# Side-chain swaps in a nanobody modelled against protease inhibitor Inh

The target was protease inhibitor Inh from Sulfitobacter litoralis: MKARVLKISLALALFAPVAAAAQSTTTTGDLSGTYHSVGMSCLKEKAGEAGGPVLIEPAGLKLAGLDCKFGGISSLARMSAVLIDASCMISGVPRTTRLFINQSPEGVTIVSRELGTFVLEKCG

The starting nanobody, numbered sequentially along its chain, was: QVQLQESGGGLVQAGGSLRLSCAASGNIFSIESVGWYRQAPGKERELVAGILNYIITTYADSVKGRFTISRDNAKNTVYLQMNSLKPEDTAVYYCAVTVNLGSTRPREKLYWGQGTQVTVSS

Predicted starting complex, target first:
Amino acid sequence: MKARVLKISLALALFAPVAAAAQSTTTTGDLSGTYHSVGMSCLKEKAGEAGGPVLIEPAGLKLAGLDCKFGGISSLARMSAVLIDASCMISGVPRTTRLFINQSPEGVTIVSRELGTFVLEKCG
Amino acid sequence: QVQLQESGGGLVQAGGSLRLSCAASGNIFSIESVGWYRQAPGKERELVAGILNYIITTYADSVKGRFTISRDNAKNTVYLQMNSLKPEDTAVYYCAVTVNLGSTRPREKLYWGQGTQVTVSS
Repeated sequence: MKARVLKISLALALFAPVAAAAQSTTTTGDLSGTYHSVGMSCLKEKAGEAGGPVLIEPAGLKLAGLDCKFGGISSLARMSAVLIDASCMISGVPRTTRLFINQSPEGVTIVSRELGTFVLEKCG
Repeated sequence: QVQLQESGGGLVQAGGSLRLSCAASGNIFSIESVGWYRQAPGKERELVAGILNYIITTYADSVKGRFTISRDNAKNTVYLQMNSLKPEDTAVYYCAVTVNLGSTRPREKLYWGQGTQVTVSS
């Protein structure tokens, strides 16, 4: 009696994660590039300097005053977006944050409870 | 939409200090980022210090440890404290703000003050 219930429960748990994984996804690789807003240079070599662009790479993002390493990444089905658990240096202070990054034809929107919202255009 | 007025510039000897102020008025509820820029004769305008999204501070390498940007949201005023001034800090200093325009192009607009002269004598 108990062994049959356990087998059914394990099968149901495995089924649910597989169904969720069937959706088309956006990766941090798809988001990679340089991004800017007004007053920012698009020169990639200036990423991390004052007035330089936002650089997104598969494993992190940076701009002057912000350097984040990506940990857990979850793609959001049908949204061209990712959720990222990030470890950041924010103005010299270590902090963890969760990033929502949504891709559009013009660039990206980055949202974080701790960092607020960045609306950026793709360079070049 | 947004008007900026700088003050606090002037002539100071090397090693001295100045505090620049920038009072913002107009449609200030849409301001996303604030900063100070400077332009020396024959040079391009450069970002000196900024506050991005109220939290992220940035400084040009040439001013780190000497300059401090701050913001008083109750007074809608941005400050630049400039210590240990050098002759190479001589420039016109401009307050600037960015306003988020959403999905229109450009997505943000940069508004400038009129500028305040800072002259550092040796």

Every structure and binding outcome here came from computation, not experiment.

## 1. Glu32Tyr, Asn53Gln and Thr98Asp

The first mutant combined Glu32Tyr in CDR1, Asn53Gln in CDR2 and Thr98Asp in CDR3, and was predicted to be strongly deleterious. Asn53 had hydrogen-bonded to the backbone of target Leu115 and Thr117 and rested against Phe118. Thr98 had only grazed target Val38, and Glu32 had no steady partner. The mutant could not be placed reliably, and no single swap could be blamed.

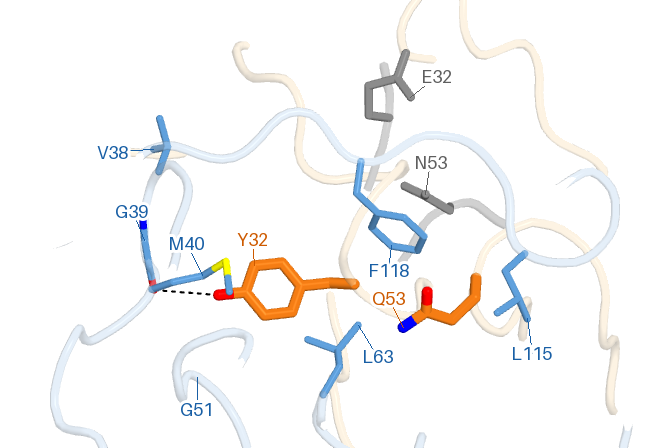
Asn53Gln and Glu32Tyr, with old side chains gray, new ones orange, and target residues including Val38, Leu115 and Phe118 blue. Each close-up shows one of several predicted models, with close polar atoms joined by dashes; only those that persist from model to model count as bonds in the text.

## 2. Asn53Asp and Arg107Lys

Asn53Asp with Arg107Lys in CDR3 was predicted to destabilize the complex greatly. Arg107 had leaned on target Val119, and lysine preserved its charge. Aspartate lacked the side-chain donor of Asn53 and may have been costly to bury beside target Phe118, but no dependable binding mode emerged to test that idea.

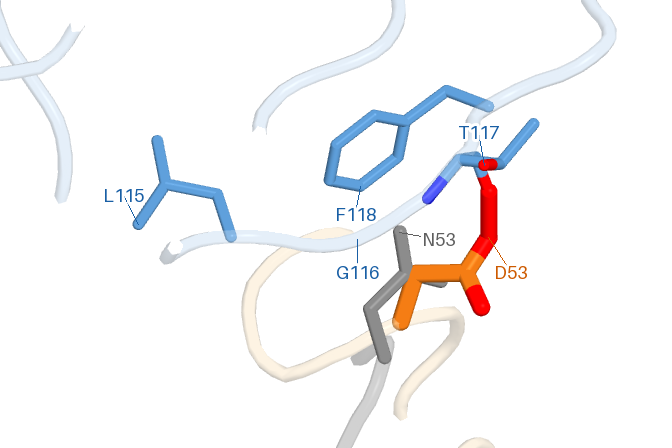
Asn53Asp beside target Leu115, Thr117 and Phe118.

## 3. Ile56Arg and Asn100Lys

Together, Ile56Arg in CDR2 and Asn100Lys in CDR3 were predicted to be very harmful. Ile56 had nestled among target Gly65, Leu66, Leu115 and Phe118, whereas Asn100 had made no lasting contact. A long, charged side chain probably suited that hydrophobic patch poorly, although the swaps were not separated and the mutant's placement was uncertain.

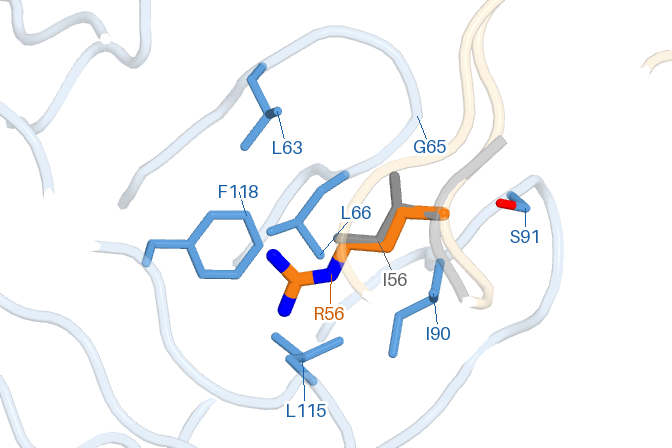
Ile56Arg, overlaid on the parent's pose, among target Gly65, Leu66, Leu115 and Phe118.

## 4. Asn53Ile, Thr57Ser and Pro106Ser

Severe destabilization was predicted for Asn53Ile, Thr57Ser and Pro106Ser. Isoleucine put branched, nonpolar bulk where Asn53 had met the target backbone. In CDR2, serine retained a hydroxyl like the one Thr57 had offered target Ser91, while Pro106 in CDR3 had lacked a steady partner. Position 53 was thus a plausible cause, but the model settled on no clear arrangement.

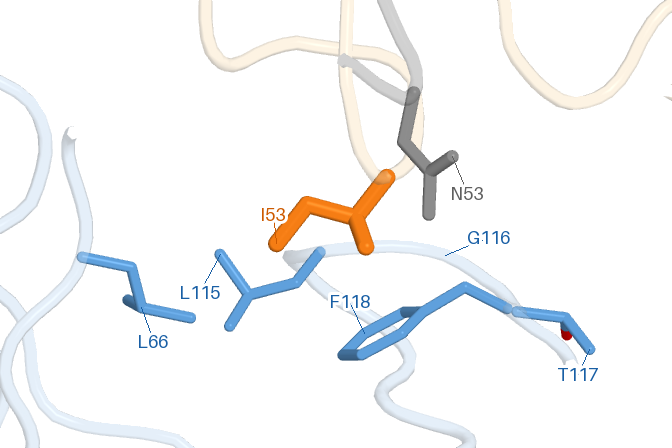
Asn53Ile near target Leu66, Leu115 and Phe118.

## 5. Ser33Arg

On its own, Ser33Arg in CDR1 was predicted to be harmful. Ser33 had no persistent target contact to lose, and the mutant's orientation was unresolved, so the contacts did not explain the result.

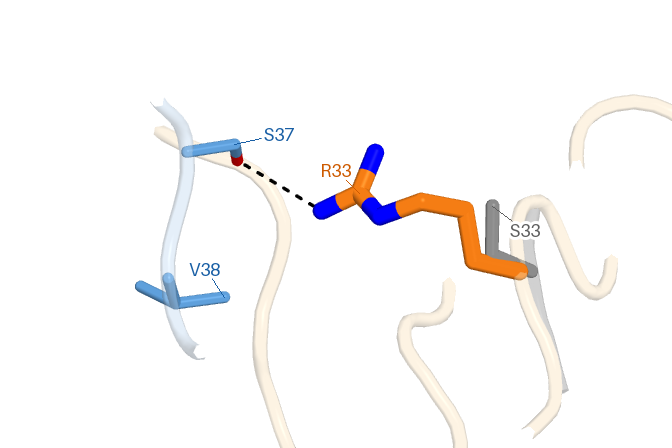
Ser33Arg beside target Ser37 and Val38.

## 6. Ile56Pro

The single swap Ile56Pro was predicted to be strongly deleterious. No trustworthy complex was obtained. Proline restricts the backbone and has less reach than isoleucine, so it probably could not cover target Leu66, Leu115 and Phe118. Like the arginine mutant, it suggested a need for a well-fitted hydrophobic side chain here.

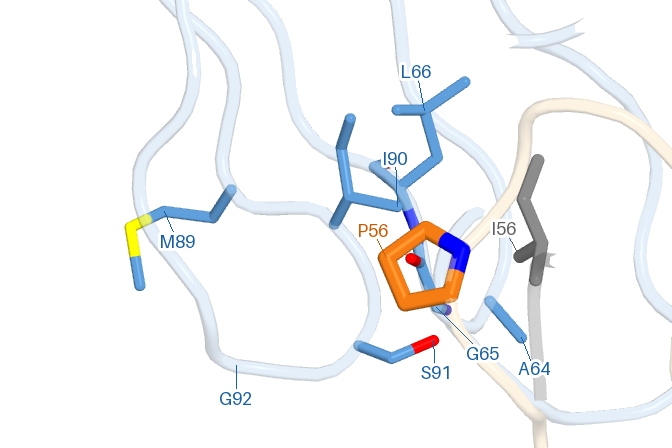
Ile56Pro, overlaid on the parent's pose, near target Gly65, Leu66 and Ile90.

## 7. Tyr59Asp

Tyr59Asp in CDR2 was predicted to destabilize the complex. Tyr59 had merely brushed target Ala50, too little to explain why the mutant lacked a well-defined position. The aromatic ring may have helped support the nanobody's own structure.

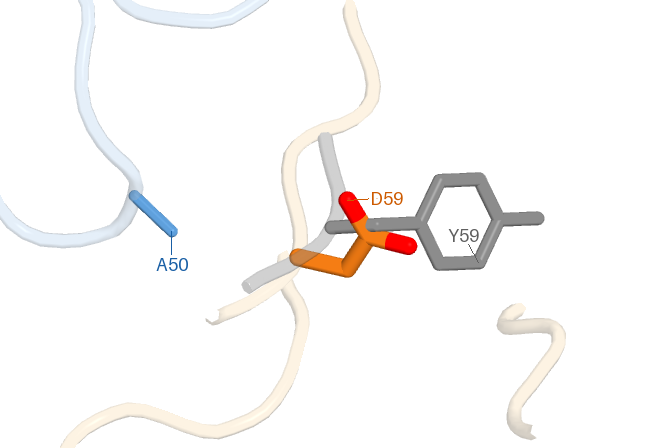
Tyr59Asp next to target Ala50.

## 8. Ile55Arg and Tyr59Met

The CDR2 pair Ile55Arg and Tyr59Met was predicted to be deleterious, leaving the starting nanobody as the parent sequence. Ile55 had lain against target Ile90 and Leu115, nonpolar neighbours unlikely to welcome a charge. Loss of Tyr59 could also have contributed, and the modelled geometry was too doubtful to decide.

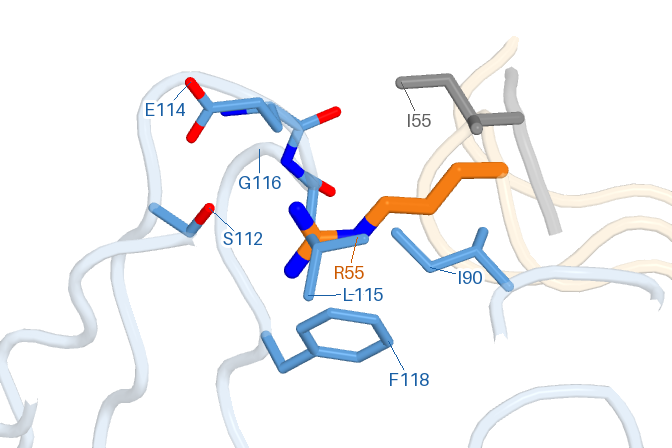
Ile55Arg, overlaid on the parent's pose, near target Ile90, Glu114 and Leu115.

## 9. Asn53Gly

Asn53Gly was predicted to be beneficial and entered the parent sequence. Glycine gave up the asparagine's hydrogen bonds and only skimmed target Leu115 and Phe118, and framework Leu47 lost target Gly51. In exchange, binder Tyr54 settled against target Leu115 with a backbone-to-backbone hydrogen bond, and binder Glu32 bonded to the backbone of target Val119. Removing the side chain apparently let the loop fit more closely, an option that glutamine, aspartate and isoleucine would not have offered.

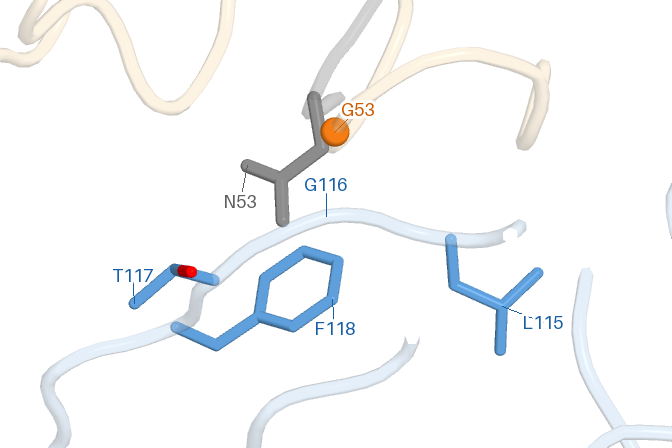
Asn53Gly beside target Leu115, Gly116, Thr117 and Phe118.

## 10. Arg107Asn

Arg107Asn was predicted to be neutral and was not retained. In the new parent sequence, Arg107 had touched target Val119 and hydrogen-bonded to Thr109 and the Leu120 backbone. Asparagine kept none of this, and other links to target Val119 and Glu106 lapsed. New contacts, from binder Leu52 to target Met40 and from the binder's Ile55 backbone to target Ser91, may have compensated.

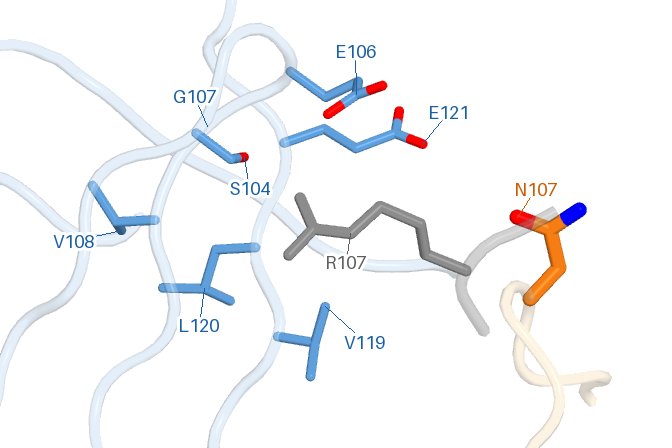
Arg107Asn near target Glu106, Val119 and Leu120.

## 11. Val34Met and Thr58Ser

Val34Met in CDR1 and Thr58Ser in CDR2 were predicted to stabilize the complex, and both were carried forward. Position 34 had no steady target contact before or after, while Ser58 met target Ala50 as well as the Ala64 that threonine had reached. Binder Leu52 gained target Met40 and Phe118, and binder Glu32 bonded to target Ser37, although CDR3 lost some contacts, including Arg105's salt bridge to target Glu106. CDR2 may have seated better, through either swap or both.

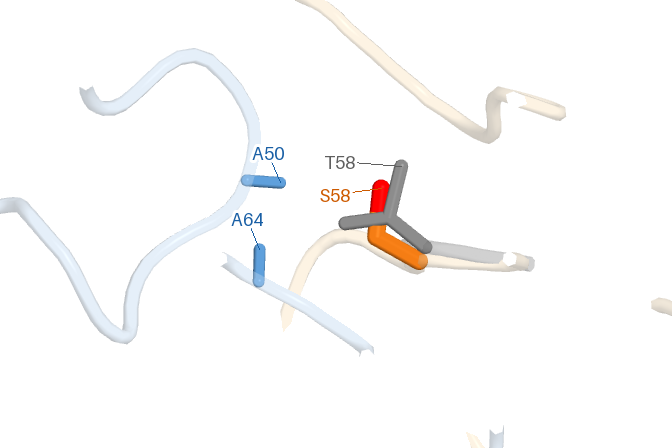
Thr58Ser with target Ala50 and Ala64.

## 12. Tyr54Gly

The prediction for Tyr54Gly in CDR2 was very harmful. Tyr54 had covered target Leu115 and Gly116, whereas glycine held no steady contact and lost even the backbone hydrogen bond. Binder Glu32, Leu52 and Ser58 also lost partners, suggesting that the ring both supplied contact surface and steadied the loop.

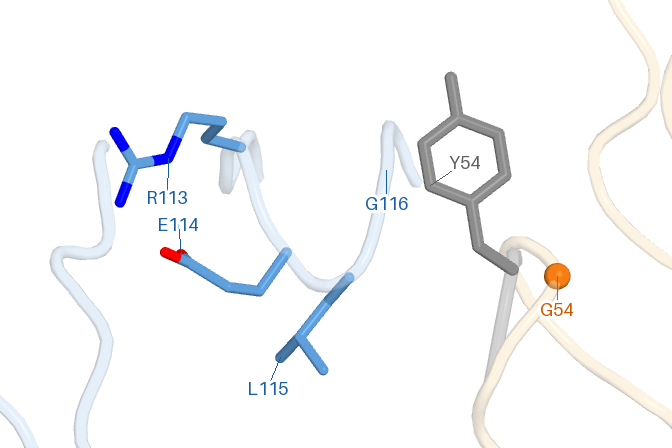
Tyr54Gly beside target Leu115 and Gly116.

## 13. Tyr54Gly and Leu110Met

Combining Tyr54Gly with Leu110Met in CDR3 was predicted to be harmful. Position 54 again released target Leu115 and Gly116, and Met110 only grazed target Val38 and Gly39, where leucine had rested against Val38. The penalty was smaller than for Tyr54Gly alone, for reasons the contacts did not reveal.

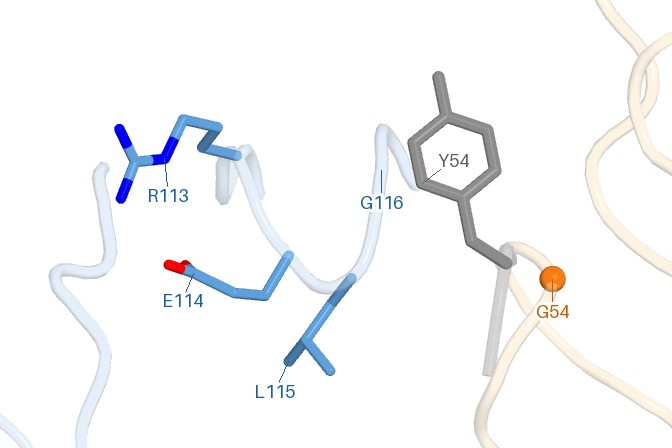
Tyr54Gly near target Arg113, Glu114, Leu115 and Gly116.

## 14. Glu32Asn, Tyr54Gly and Leu110Met

A mutant bearing Glu32Asn, Tyr54Gly and Leu110Met was predicted to destabilize the complex severely. Asn32 lost the glutamate's hydrogen bonds to target Ser37 and Val119, Gly54 was disengaged, and Met110 maintained contact with target Val38. Binder Pro106 and Glu108 gained contacts, but apparently too little to offset losses that again included the Tyr54 ring.

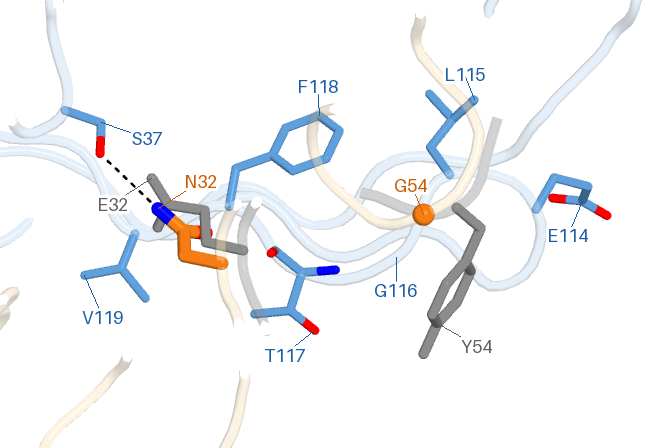
Glu32Asn and Tyr54Gly with target Ser37, Leu115, Phe118 and Val119.

## 15. Glu32Asn, Ser33Arg and Arg105Pro

Glu32Asn, Ser33Arg and Arg105Pro were jointly predicted to be helpful, and all joined the parent sequence. Asn32 traded the glutamate's hydrogen bonds for close contact with target Phe118 and Val119. Arg33 reached target Met40 and hydrogen-bonded to Ser37 and the Val38 backbone. In CDR3, Pro105 sat against target Glu106, which arginine had only brushed.

Elsewhere, binder Pro106 replaced Arg107 against target Val119, binder Glu108 engaged target Ser37 and Val38, and binder Leu52 lost target Met40 and Leu63. Since Ser33Arg alone had been predicted to harm the starting nanobody, its effect probably depended on context. Shortening residue 32 may have freed target Ser37 for the arginine, though no mutant isolated this.

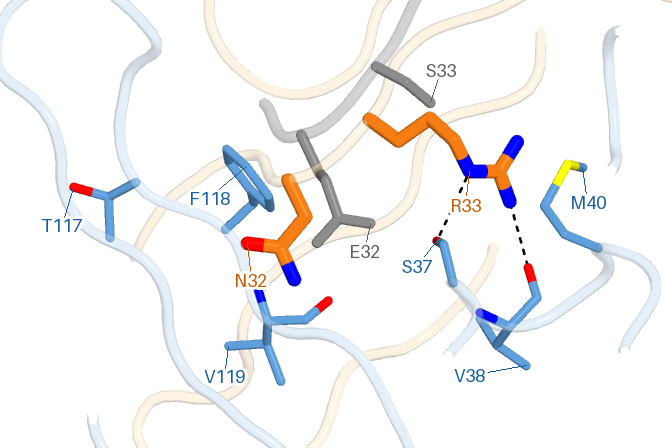
Glu32Asn and Ser33Arg with target Ser37, Val38, Met40, Phe118 and Val119.

## 16. Tyr54Gly and Leu110Met

In the updated parent sequence, Tyr54Gly with Leu110Met was predicted to be strongly deleterious. The hold on target Leu115 and Gly116 vanished, Asn32 slipped from target Phe118 to the Thr117 backbone, and Arg33 lost target Ser37. Closer contact between Met110 and target Val38 did not make up the difference.

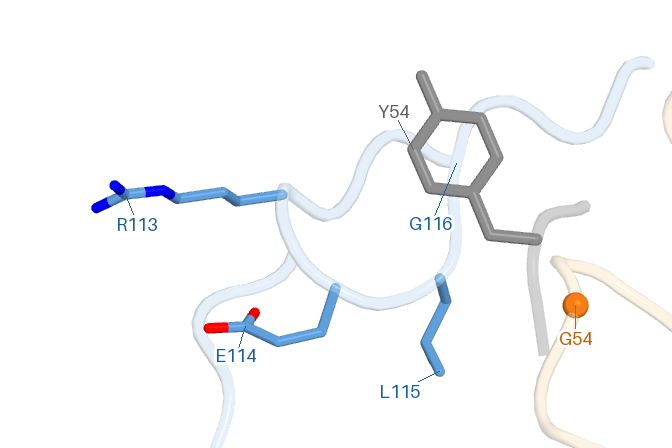
Tyr54Gly alongside target Glu114, Leu115 and Gly116.

## 17. Leu110Met

By itself, Leu110Met was predicted to be harmless, and the parent sequence was kept. Leucine now made only glancing contact with target Val38, as methionine did with Val38 and Gly39, while binder Glu108 gained target Val119. This peripheral position seemed to accept either nonpolar side chain.

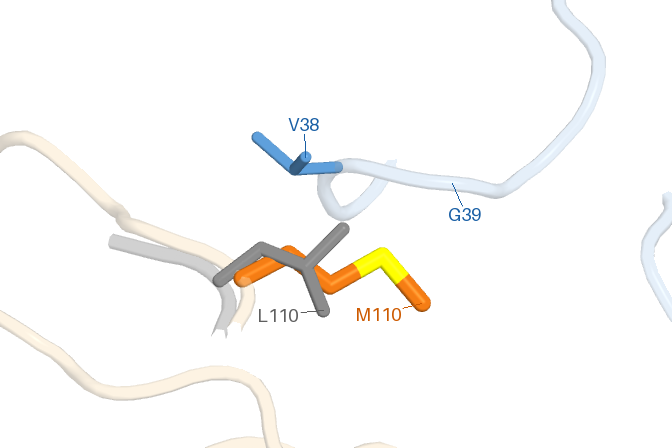
Leu110Met beside target Val38 and Gly39.

## 18. Tyr54Gly

Tyr54Gly alone was predicted to destabilize the complex greatly and was not adopted. Contact with target Leu115 and Gly116 disappeared again, and binder Asn32, Arg33 and Glu108 loosened against target Phe118 and Ser37. Together with mutant 17, this pointed to the missing tyrosine as the cause of the penalty in mutant 16.

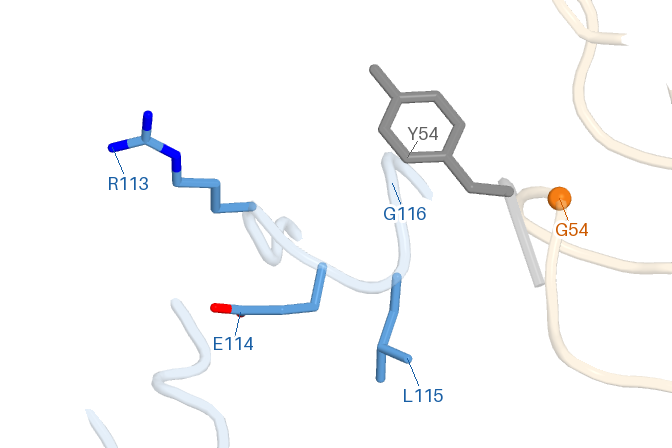
Tyr54Gly by the target segment from Arg113 to Gly116.

## The resulting nanobody and the target's preferences

The best design was mutant 15: QVQLQESGGGLVQAGGSLRLSCAASGNIFSINRMGWYRQAPGKERELVAGILGYIITSYADSVKGRFTISRDNAKNTVYLQMNSLKPEDTAVYYCAVTVNLGSTPPREKLYWGQGTQVTVSS

It carried Glu32Asn, Ser33Arg, Val34Met, Asn53Gly, Thr58Ser and Arg105Pro. Its interface was modelled with confidence, and its complex was predicted to be far more stable than the starting one.

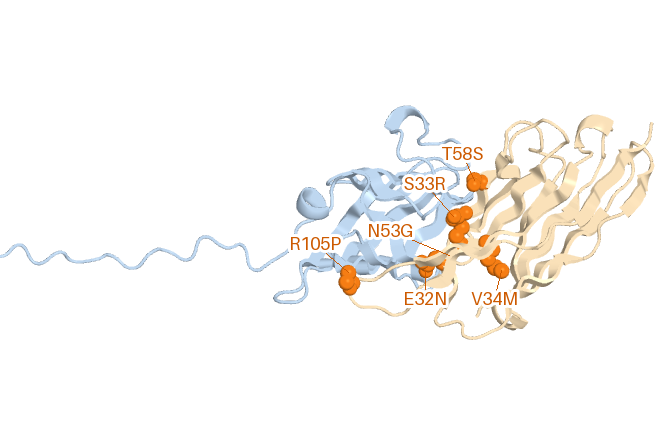
The whole final complex, with the target pale blue, the binder pale orange, and side chains differing from the start as orange spheres.

The predictions favored a largely hydrophobic CDR2 over target Leu66, Ile90, Leu115 and Phe118. Binder Leu52, Ile55 and Ile56 supplied aliphatic surface, while glycine at 53 appeared to let Tyr54 lay its ring and backbone against target Leu115. Small hydroxyl side chains completed the loop, with Thr57 bonding to target Ser91 and Ser58 fitting against target Ala50 and Ala64.

Around target Ser37 and the Val38 backbone, the models favored hydrogen-bonding side chains, namely binder Arg33 and Glu108, although the latter lay near the like charge of target Glu121. Binder Asn32, Asn100 and Pro106 gathered around target Val119. Arg33 was favored only as part of a set with Asn32 and Pro105, whereas positions 107 and 110 tolerated the single swaps tried.

The predictions argued most clearly against stripping the ring from binder Tyr54 or putting proline at 56, and also against aspartate at 59. Less directly, from combined swaps, they disfavored arginine at 55 or 56 and glutamine, aspartate or isoleucine at 53.